# Side-chain changes in a minibinder against a Nudix hydrolase domain-containing protein

The surface covered by the starting binder, on a Nudix hydrolase domain-containing protein, combined a patch of aromatic and arginine side chains, a valine- and threonine-bearing loop, and a cluster of glutamates. The 64-residue minibinder lay across it mainly through the first of its three helices.

Target sequence, possibly one domain of the protein: MVRALGRAGDRSSDFDLNPEVKLPPGRKLRPAGVLLGIDVTGTAPRVLLTKRSSALKHHPGQIAFPGGKQDEGDADVIDAALREAEEEVALPRDAVRVLGTMPAHETVTSFLVTPVVALIETPFTIRPEPGEVEEAFAVPLDHLLEPAHYSVQSRRWRGSQRHYFTVPYGPYYIWGATARMLRAFAERMRA

Starting binder sequence: GSKKYFKELQGEPNIDFLLFHIAEKMQKGMSLEEKQKEIEEFAKEEGLSKSQENFLKEVLELLQ

This is the structural model for those sequences.
């Protein structure tokens, strides 16, 4: 795992499956960090994910890594990811061992998101942040590393067609940026 | 502290689809006024607060 993270790799984006959409070069991207946290305290490794509380009518919250925008007090995006994970799910920083980072992912909301790959080595009590996280859950690492579990879906919305990756698990519909970053991680682990 | 607007709107399906739709239409000559109107109509339909709507307009500025 650590050796795979040392290799160079290409950035990803929300537009990877929709190459006809071109954005102006040089636009400002806001740095963010997300935690790809692998819980190794159980019988098999599992990846920690959240279901965010939805602010929109008629929509369930999105499945996402713990994480958020880098703030003024953060030393870097790694610090941001760990701070947000502690806030969102009560993951103590001393339970986490950072292994490295993935190439960044550009979102349609103009964030440059760095996935921080880490081990969760100490058991902790998950406590979802009220109003921000509806649920925290874990997905078997083996499920997320299997390429056959990823598919391309599409949705037409107001006359526009968007293609995106999915990697469903039980009742959890993992798609979009989260699925793209998980797919990039799975690809890197196989190489 | 995290940015509240990042957490509230980042990764929401219709927000992502709205912004993707606008990005596509920019290449077809959609004016800034038309882009802002689409955000305003979406905010009304979804019941967004004015601050949430302003966040989307700020993101629109970054897509240009």
């Amino acid at each position: 795992m650590v050796r795979a993270l040392g290799r160079a790799g290409d950035r990803s984006s929300d537009f990877d499956l929709n190459p006809e959409v071109k954005l102006p070069p040089g636009r400002k991207l806001r740095p963010a960090g997300v935690l790809l946290g692998i819980d190794v305290t159980g019988t098999a490794p599992r990846v920690l994910l959240t279901k965010r509380s939805s602010a929109l009518k008629h929509h369930p919250g999105q499945i996402a890594f713990p994480g958020g925008k880098q703030d003024e007090g953060d030393a870097d995006v790694i610090d941001a990811a760990l701070r947000e994970a502690e806030e969102e799910v009560a993951l103590p920083r001393d339970a986490v061992r950072v292994l490295g980072t993935m190439p960044a992912h550009e979102t349609v909301t103009s964030f440059l998101v760095t996935p921080v790959v880490a081990l969760i080595e100490t058991p902790f009590t998950i406590r979802p942040e009220p109003g921000e996280v509806e649920e925290a859950f874990a997905v078997p690492l083996d499920h997320l590393l299997e390429p056959a579990h990823y598919s391309v879906q599409s949705r037409r919305w107001r006359g526009s067609q968007r293609h995106y990756f999915t990697v469903p698990y039980g009742p959890y519909y993992i798609w979009g940026a989260t699925a793209r970053m998980l797919r990039a991680f799975a690809e890197r682990m196989r190489a | 502290g995290s940015k509240k607007y990042f957490k509230e709107l980042q990764g929401e399906p219709n927000i992502d689809f709205l912004l993707f739709h606008i990005a596509e239409k920019m290449q077809k000559g959609m004016s800034l006024e038309e882009k802002q109107k689409e955000i305003e109509e979406f905010a009304k339909e979804e019941g967004l607060s004015k601050s949430q709507e302003n966040f989307l307009k700020e993101v629109l500025e970054l897509l240009q």

All structures and affinity effects described here came from computation and remain to be checked by experiment. Each step modified the working design, meaning the best design so far, and was compared with it.

## Step 1: F6E and G11V

Together, F6E and G11V in helix 1 raised predicted affinity. Binder F6 had rested against target A32, G68 and F111, whereas E6 only grazed F111. V11 supplied a side chain where glycine had none and met target T109. Binder L9 also reached target A32, and binder E8 formed a salt bridge with target R52. Neither change could be credited alone, and both entered the working design.

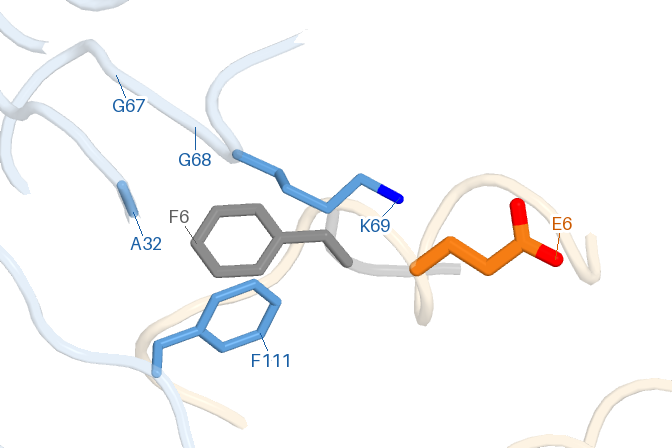
F6E is shown with target A32, G68, K69 and F111, with the old side chain gray, the new one orange and target residues blue. Dashes in these pictures mark polar contacts in a single prediction; the discussion ignores those that don't recur across predictions.

## Step 2: E46R

Predicted affinity fell sharply with E46R in helix 2. The glutamate had made only glancing contact with target L56 and H59. The variant could not be placed reliably on the target, so the cost of this charge reversal had no clear structural explanation. E46 was retained.

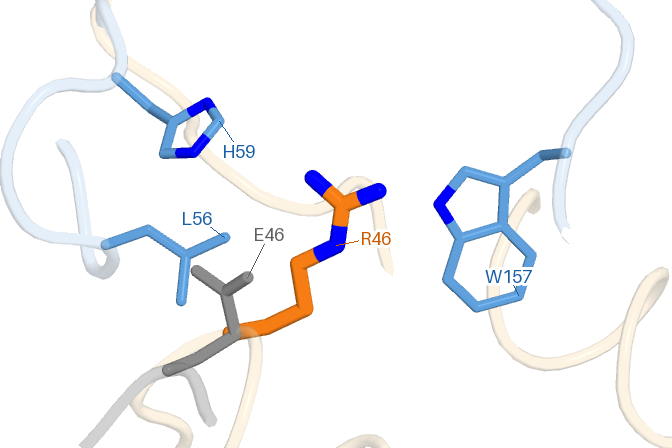
E46R is overlaid on the earlier design's pose, near target L56, H59 and W157.

## Step 3: H21W

H21W in helix 1 lowered predicted affinity and was discarded. The histidine had lain against target W157, R158 and S160 and hydrogen-bonded to S160. Tryptophan stayed with W157 and R158 and bonded to the R158 backbone, but lost S160. The smaller ring probably suited this partly polar site better.

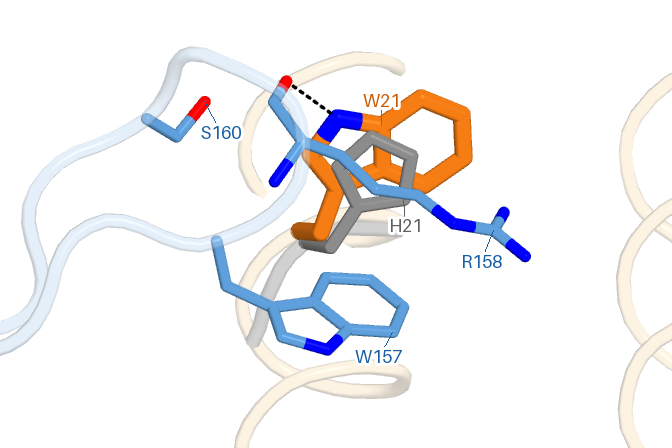
H21W is shown beside target W157, R158 and S160.

## Step 4: Q10F

With Q10F in helix 1, predicted affinity was essentially unchanged. The glutamine had contacted target W175 and hydrogen-bonded to the backbone of A177 and T178. Phenylalanine instead sat among target V34, Q62, A64, A177 and M181. The new, largely nonpolar contacts may have only offset the lost hydrogen bonds, and Q10 stayed.

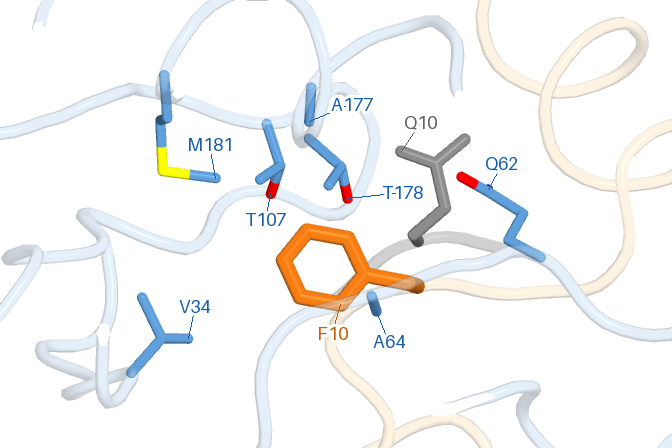
Q10F is shown among target V34, Q62, A64, A177, T178 and M181.

## Step 5: V11F and D16H

The helix 1 pair V11F and D16H brought a fall in predicted affinity. Binder position 11 exchanged target T109 for R52 and A64. Binder D16, although close to the like-charged target D14, had formed a salt bridge with target R162 and contacted W175, whereas H16 met target V108. Either change could have been responsible, and neither was kept.

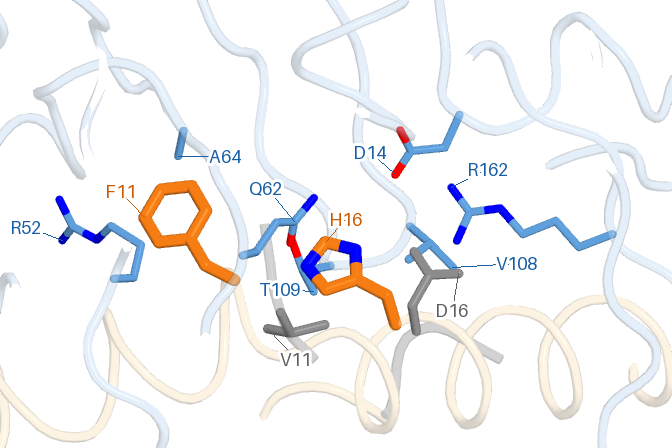
V11F and D16H are shown with target D14, R52, A64, V108, T109 and R162.

## Step 6: V11Q

V11Q caused a large drop in predicted affinity. The valine had leaned on target T109, while the glutamine variant yielded no dependable binding geometry. A compact nonpolar side chain may have fitted best here, a reading consistent with the paired changes in steps 1 and 5. V11 remained.

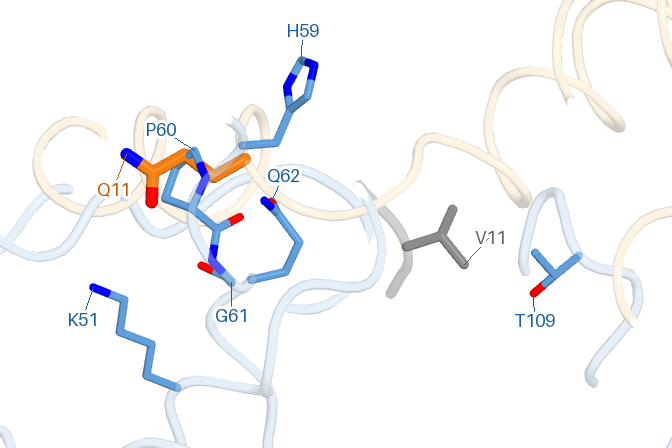
V11Q is overlaid on the earlier design's pose, near target K51, H59, P60, Q62 and T109.

## Step 7: Q10M

Predicted affinity declined with Q10M, which was not adopted. Methionine gave up the glutamine's contact with target W175 and its hydrogen bonds to the A177 and T178 backbone, and found no lasting partner. Unlike phenylalanine, it apparently offered nothing in return. The salt bridge between binder E8 and target R52 also disappeared.

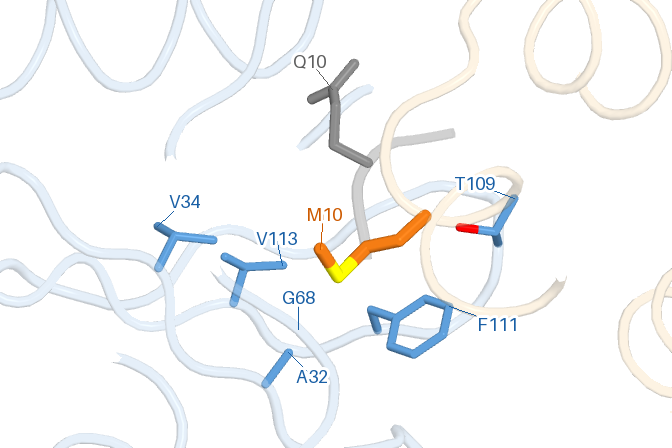
Q10M is shown with the old binder overlaid on the new pose, near target A32, V34, T109, F111 and V113.

## Step 8: D16S

D16S reduced predicted affinity. Serine removed the like-charge pairing with target D14, but also gave up the salt bridge to target R162 and only brushed V108 and W175. Binder H21 lost its hydrogen bond to target S160 as well. In this pose the aspartate's favorable contacts seemed to outweigh the repulsion, and it was retained.

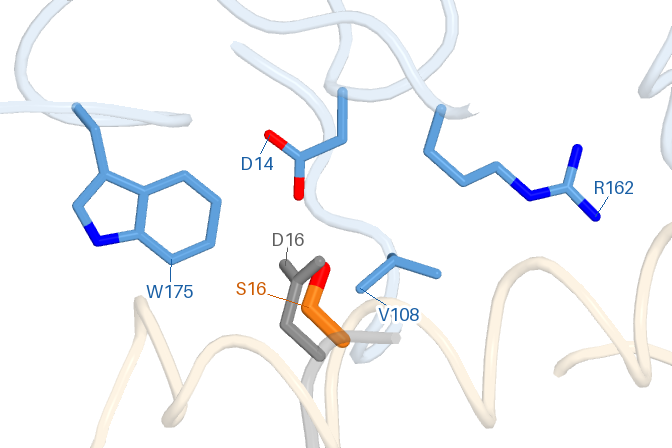
D16S is shown with target D14, V108, R162 and W175.

## Step 9: L63W

Predicted affinity rose with L63W, near the end of helix 3. The leucine had only skimmed target L23, P24, R27, V108 and S110. Tryptophan settled against L23 and hydrogen-bonded to S110, suggesting that its larger ring and NH group suited this mixed surface.

The binder also shifted, bringing its I15 to target H58 and its D16 to target H59, while its E8 lost the salt bridge with target R52. L63W joined the working design.

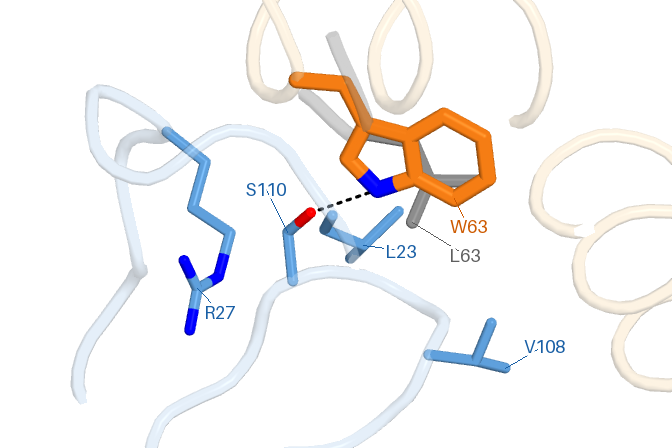
L63W is shown beside target L23, R27, V108 and S110.

## Step 10: Q10E

Q10E left predicted affinity about level. In the shifted pose, neither glutamine nor glutamate engaged the target consistently, which probably explained why the added charge mattered little. Binder Y5 gained contacts with target P168, G170 and Y173 without a net benefit, and the change was set aside.

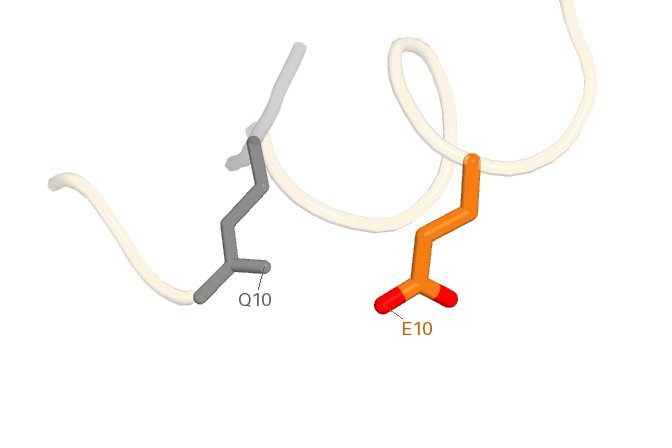
Q10E is shown with the old binder overlaid on the new pose and no target residue near enough to draw.

## Step 11: F42Y

F42Y in helix 2 made no appreciable difference to predicted affinity. Both rings rested against target W157, so the added hydroxyl appeared to be tolerated without contributing. The working design kept F42.

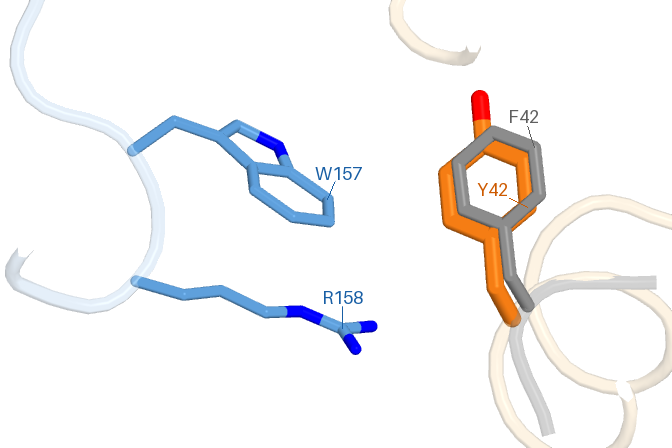
F42Y is shown next to target W157 and R158.

## Step 12: P13M

P13M in helix 1 produced a large rise in predicted affinity and was carried forward. The proline had contacted target W157, whereas methionine reached into the cluster of target R155, Y164, Y173 and W175. Its flexible, sulfur-containing chain plausibly fitted well among these aromatic rings, and removing proline may also have steadied the helix.

The pose moved again. Binder E12 gained contact with target Q62 and a hydrogen bond to W175, while binder I15 and D16 left target H58 and H59.

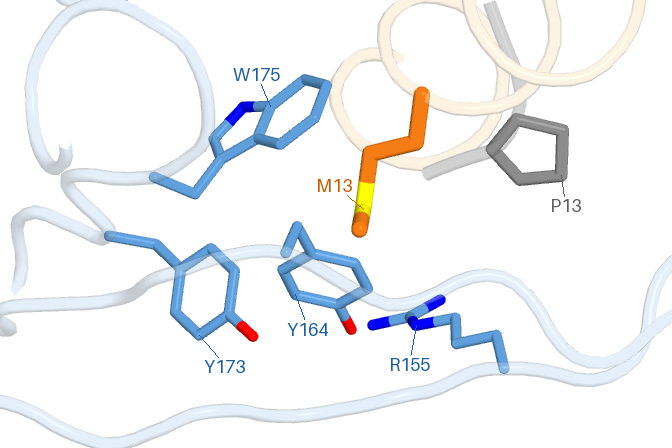
P13M is shown with the old binder overlaid on the new pose, among target R155, Y164, Y173 and W175.

## Step 13: E38D

After E38D in helix 2, predicted affinity fell. The glutamate had formed a salt bridge with target R158, but the shorter aspartate had no persistent partner. Farther away, binder Q52 lost its hydrogen bond to the target S54 backbone, and binder F55 lost target F111. The fall therefore could not be assigned to the salt bridge alone. E38 stayed.

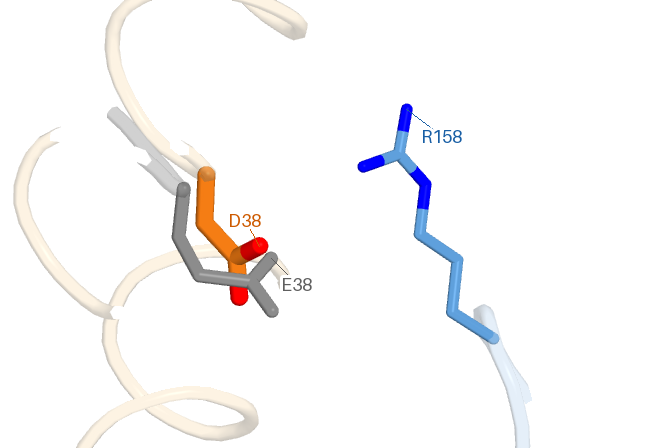
E38D is shown with target R158.

## Step 14: E38Q

Predicted affinity held roughly steady with E38Q, which was not taken up. Neutral glutamine replaced the salt bridge to target R158 with only a marginal contact. The charge thus seemed dispensable, and the aspartate result more likely reflected its shorter length or the accompanying losses in helix 3.

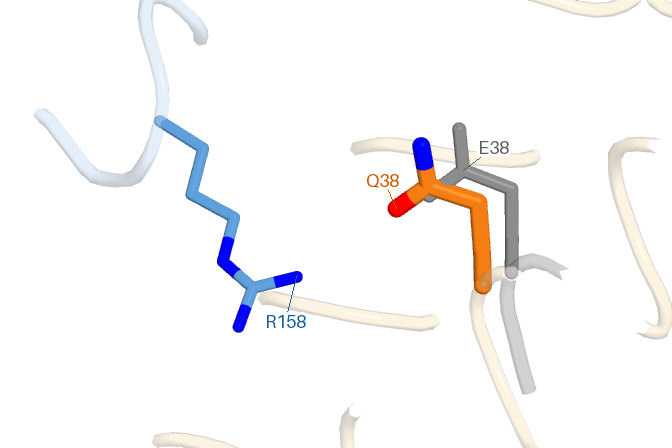
E38Q is shown with target R158.

## Step 15: M13Y

M13Y sent predicted affinity steeply down. Tyrosine preserved the contacts with target Y164, Y173 and W175 and added a hydrogen bond to Y173, but lost R155. Binder I15 also parted from target P60, and binder D16 from target W175. The bulky, rigid side chain may have disturbed its neighbors, and M13 was retained.

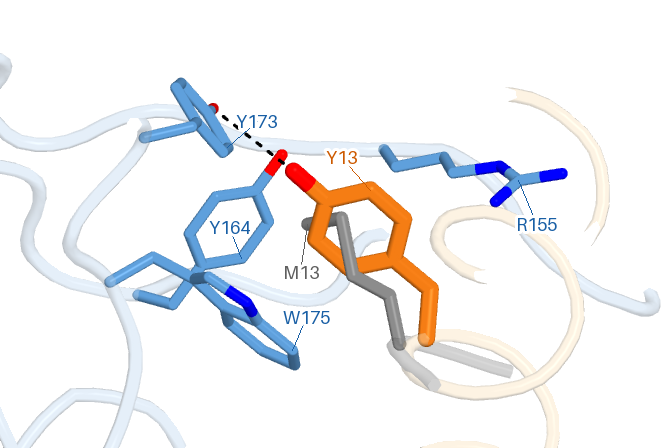
M13Y is shown among target R155, Y164, Y173 and W175.

## Step 16: M13F

With M13F, predicted affinity dropped. Phenylalanine contacted target Y164, Y173 and W175 but, like tyrosine, missed R155. Binder E12 lost its hold on target W175, and binder I15 lost target P60. Both aromatic variants suggested that the site preferred a flexible chain, with the longer tyrosine fitting less well than phenylalanine. Methionine again stayed.

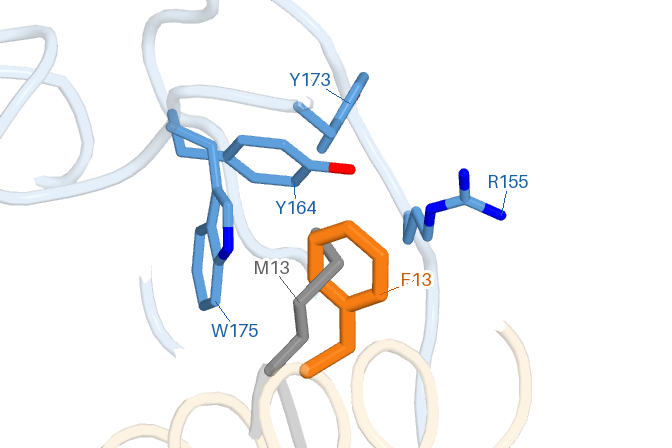
M13F is shown among target R155, Y164, Y173 and W175.

## Step 17: E12D and F42Y

Combining E12D in helix 1 with F42Y lowered predicted affinity greatly, and both were dropped. Binder E12 had contacted target Q62 and W175 and hydrogen-bonded to W175. D12 still touched both, but its hydrogen bonds went to target H59 and Q62. Binder Y42 kept target W157 and added R158, which lost its salt bridge to binder E38.

Because F42Y alone had been neutral, the shortened acid was the likelier cause, although that earlier comparison was made in a different pose.

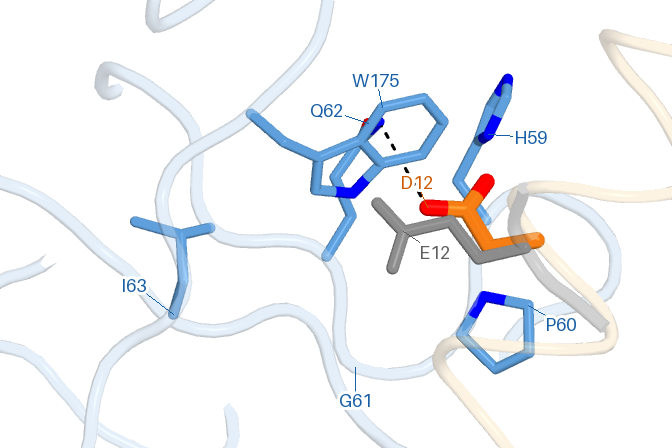
E12D is shown with target H59, P60, Q62 and W175.

## Step 18: V59M

A large fall in predicted affinity followed V59M in helix 3, so V59 was kept. Both side chains lay against target T109, and the local contacts did not explain the result. In helix 1, binder E12 and N14 lost hydrogen bonds to target W175 and W157, respectively, and binder I15 lost target P60. The longer side chain may have altered how the helices sat on the target.

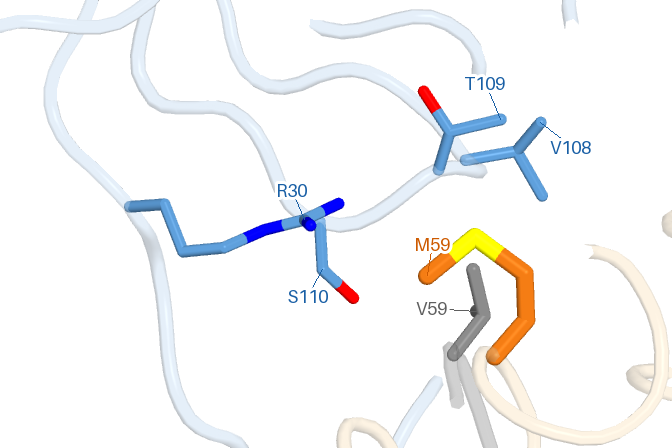
V59M is shown near target R30, V108, T109 and S110.

## The design with F6E, G11V, P13M and L63W

The best design overall was the one from step 12, carrying F6E, G11V, P13M and L63W. Its predicted affinity was far above that of the starting binder, and its interface was modelled with confidence.

Final binder sequence: GSKKYEKELQVEMNIDFLLFHIAEKMQKGMSLEEKQKEIEEFAKEEGLSKSQENFLKEVLELWQ

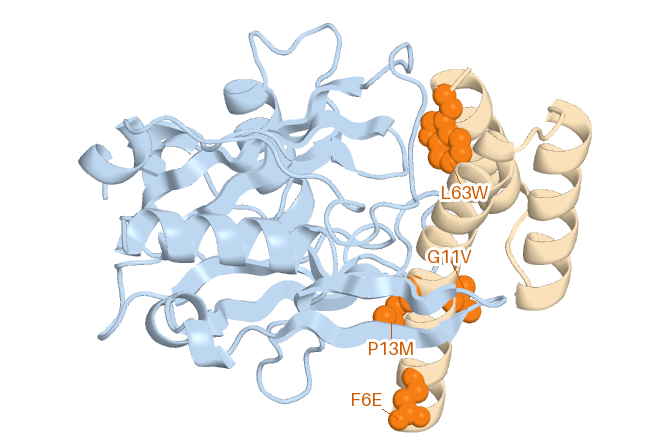
The whole final complex is shown with the target pale blue, the binder pale orange and the side chains that differ from the start as orange spheres.

## What the predictions favored on this target

The predictions favored a binder whose first helix covered the target's aromatic patch. Binder position 13 did best as a flexible, nonpolar methionine among target R155, Y164, Y173 and W175, and position 12 appeared to need a glutamate's reach to hydrogen-bond with W175. Binder N14, F17, L18, H21 and F42 surrounded target W157, with histidine preferred to tryptophan at 21. Binder F20 covered the target loop around F15, N18 and V21. The roles of binder N14, F17, L18 and F20 were inferred from contacts alone.

In helix 3, the predictions favored tryptophan at binder position 63, against target L23 and V108, and a compact valine at 59, against target T109. Valine was also the apparent preference at binder position 11. Position 38 tolerated glutamine, and in earlier poses position 42 tolerated tyrosine and position 10 phenylalanine or glutamate.

The binder choices to avoid, on these predictions, were proline or aromatic rings at 13, methionine at 10 or 59, glutamine at 11, serine at 16, arginine at 46, and aspartate at 38 and probably at 12. A new hydrogen bond or a larger side chain did not by itself raise predicted affinity, and falls often coincided with lost contacts elsewhere along the interface.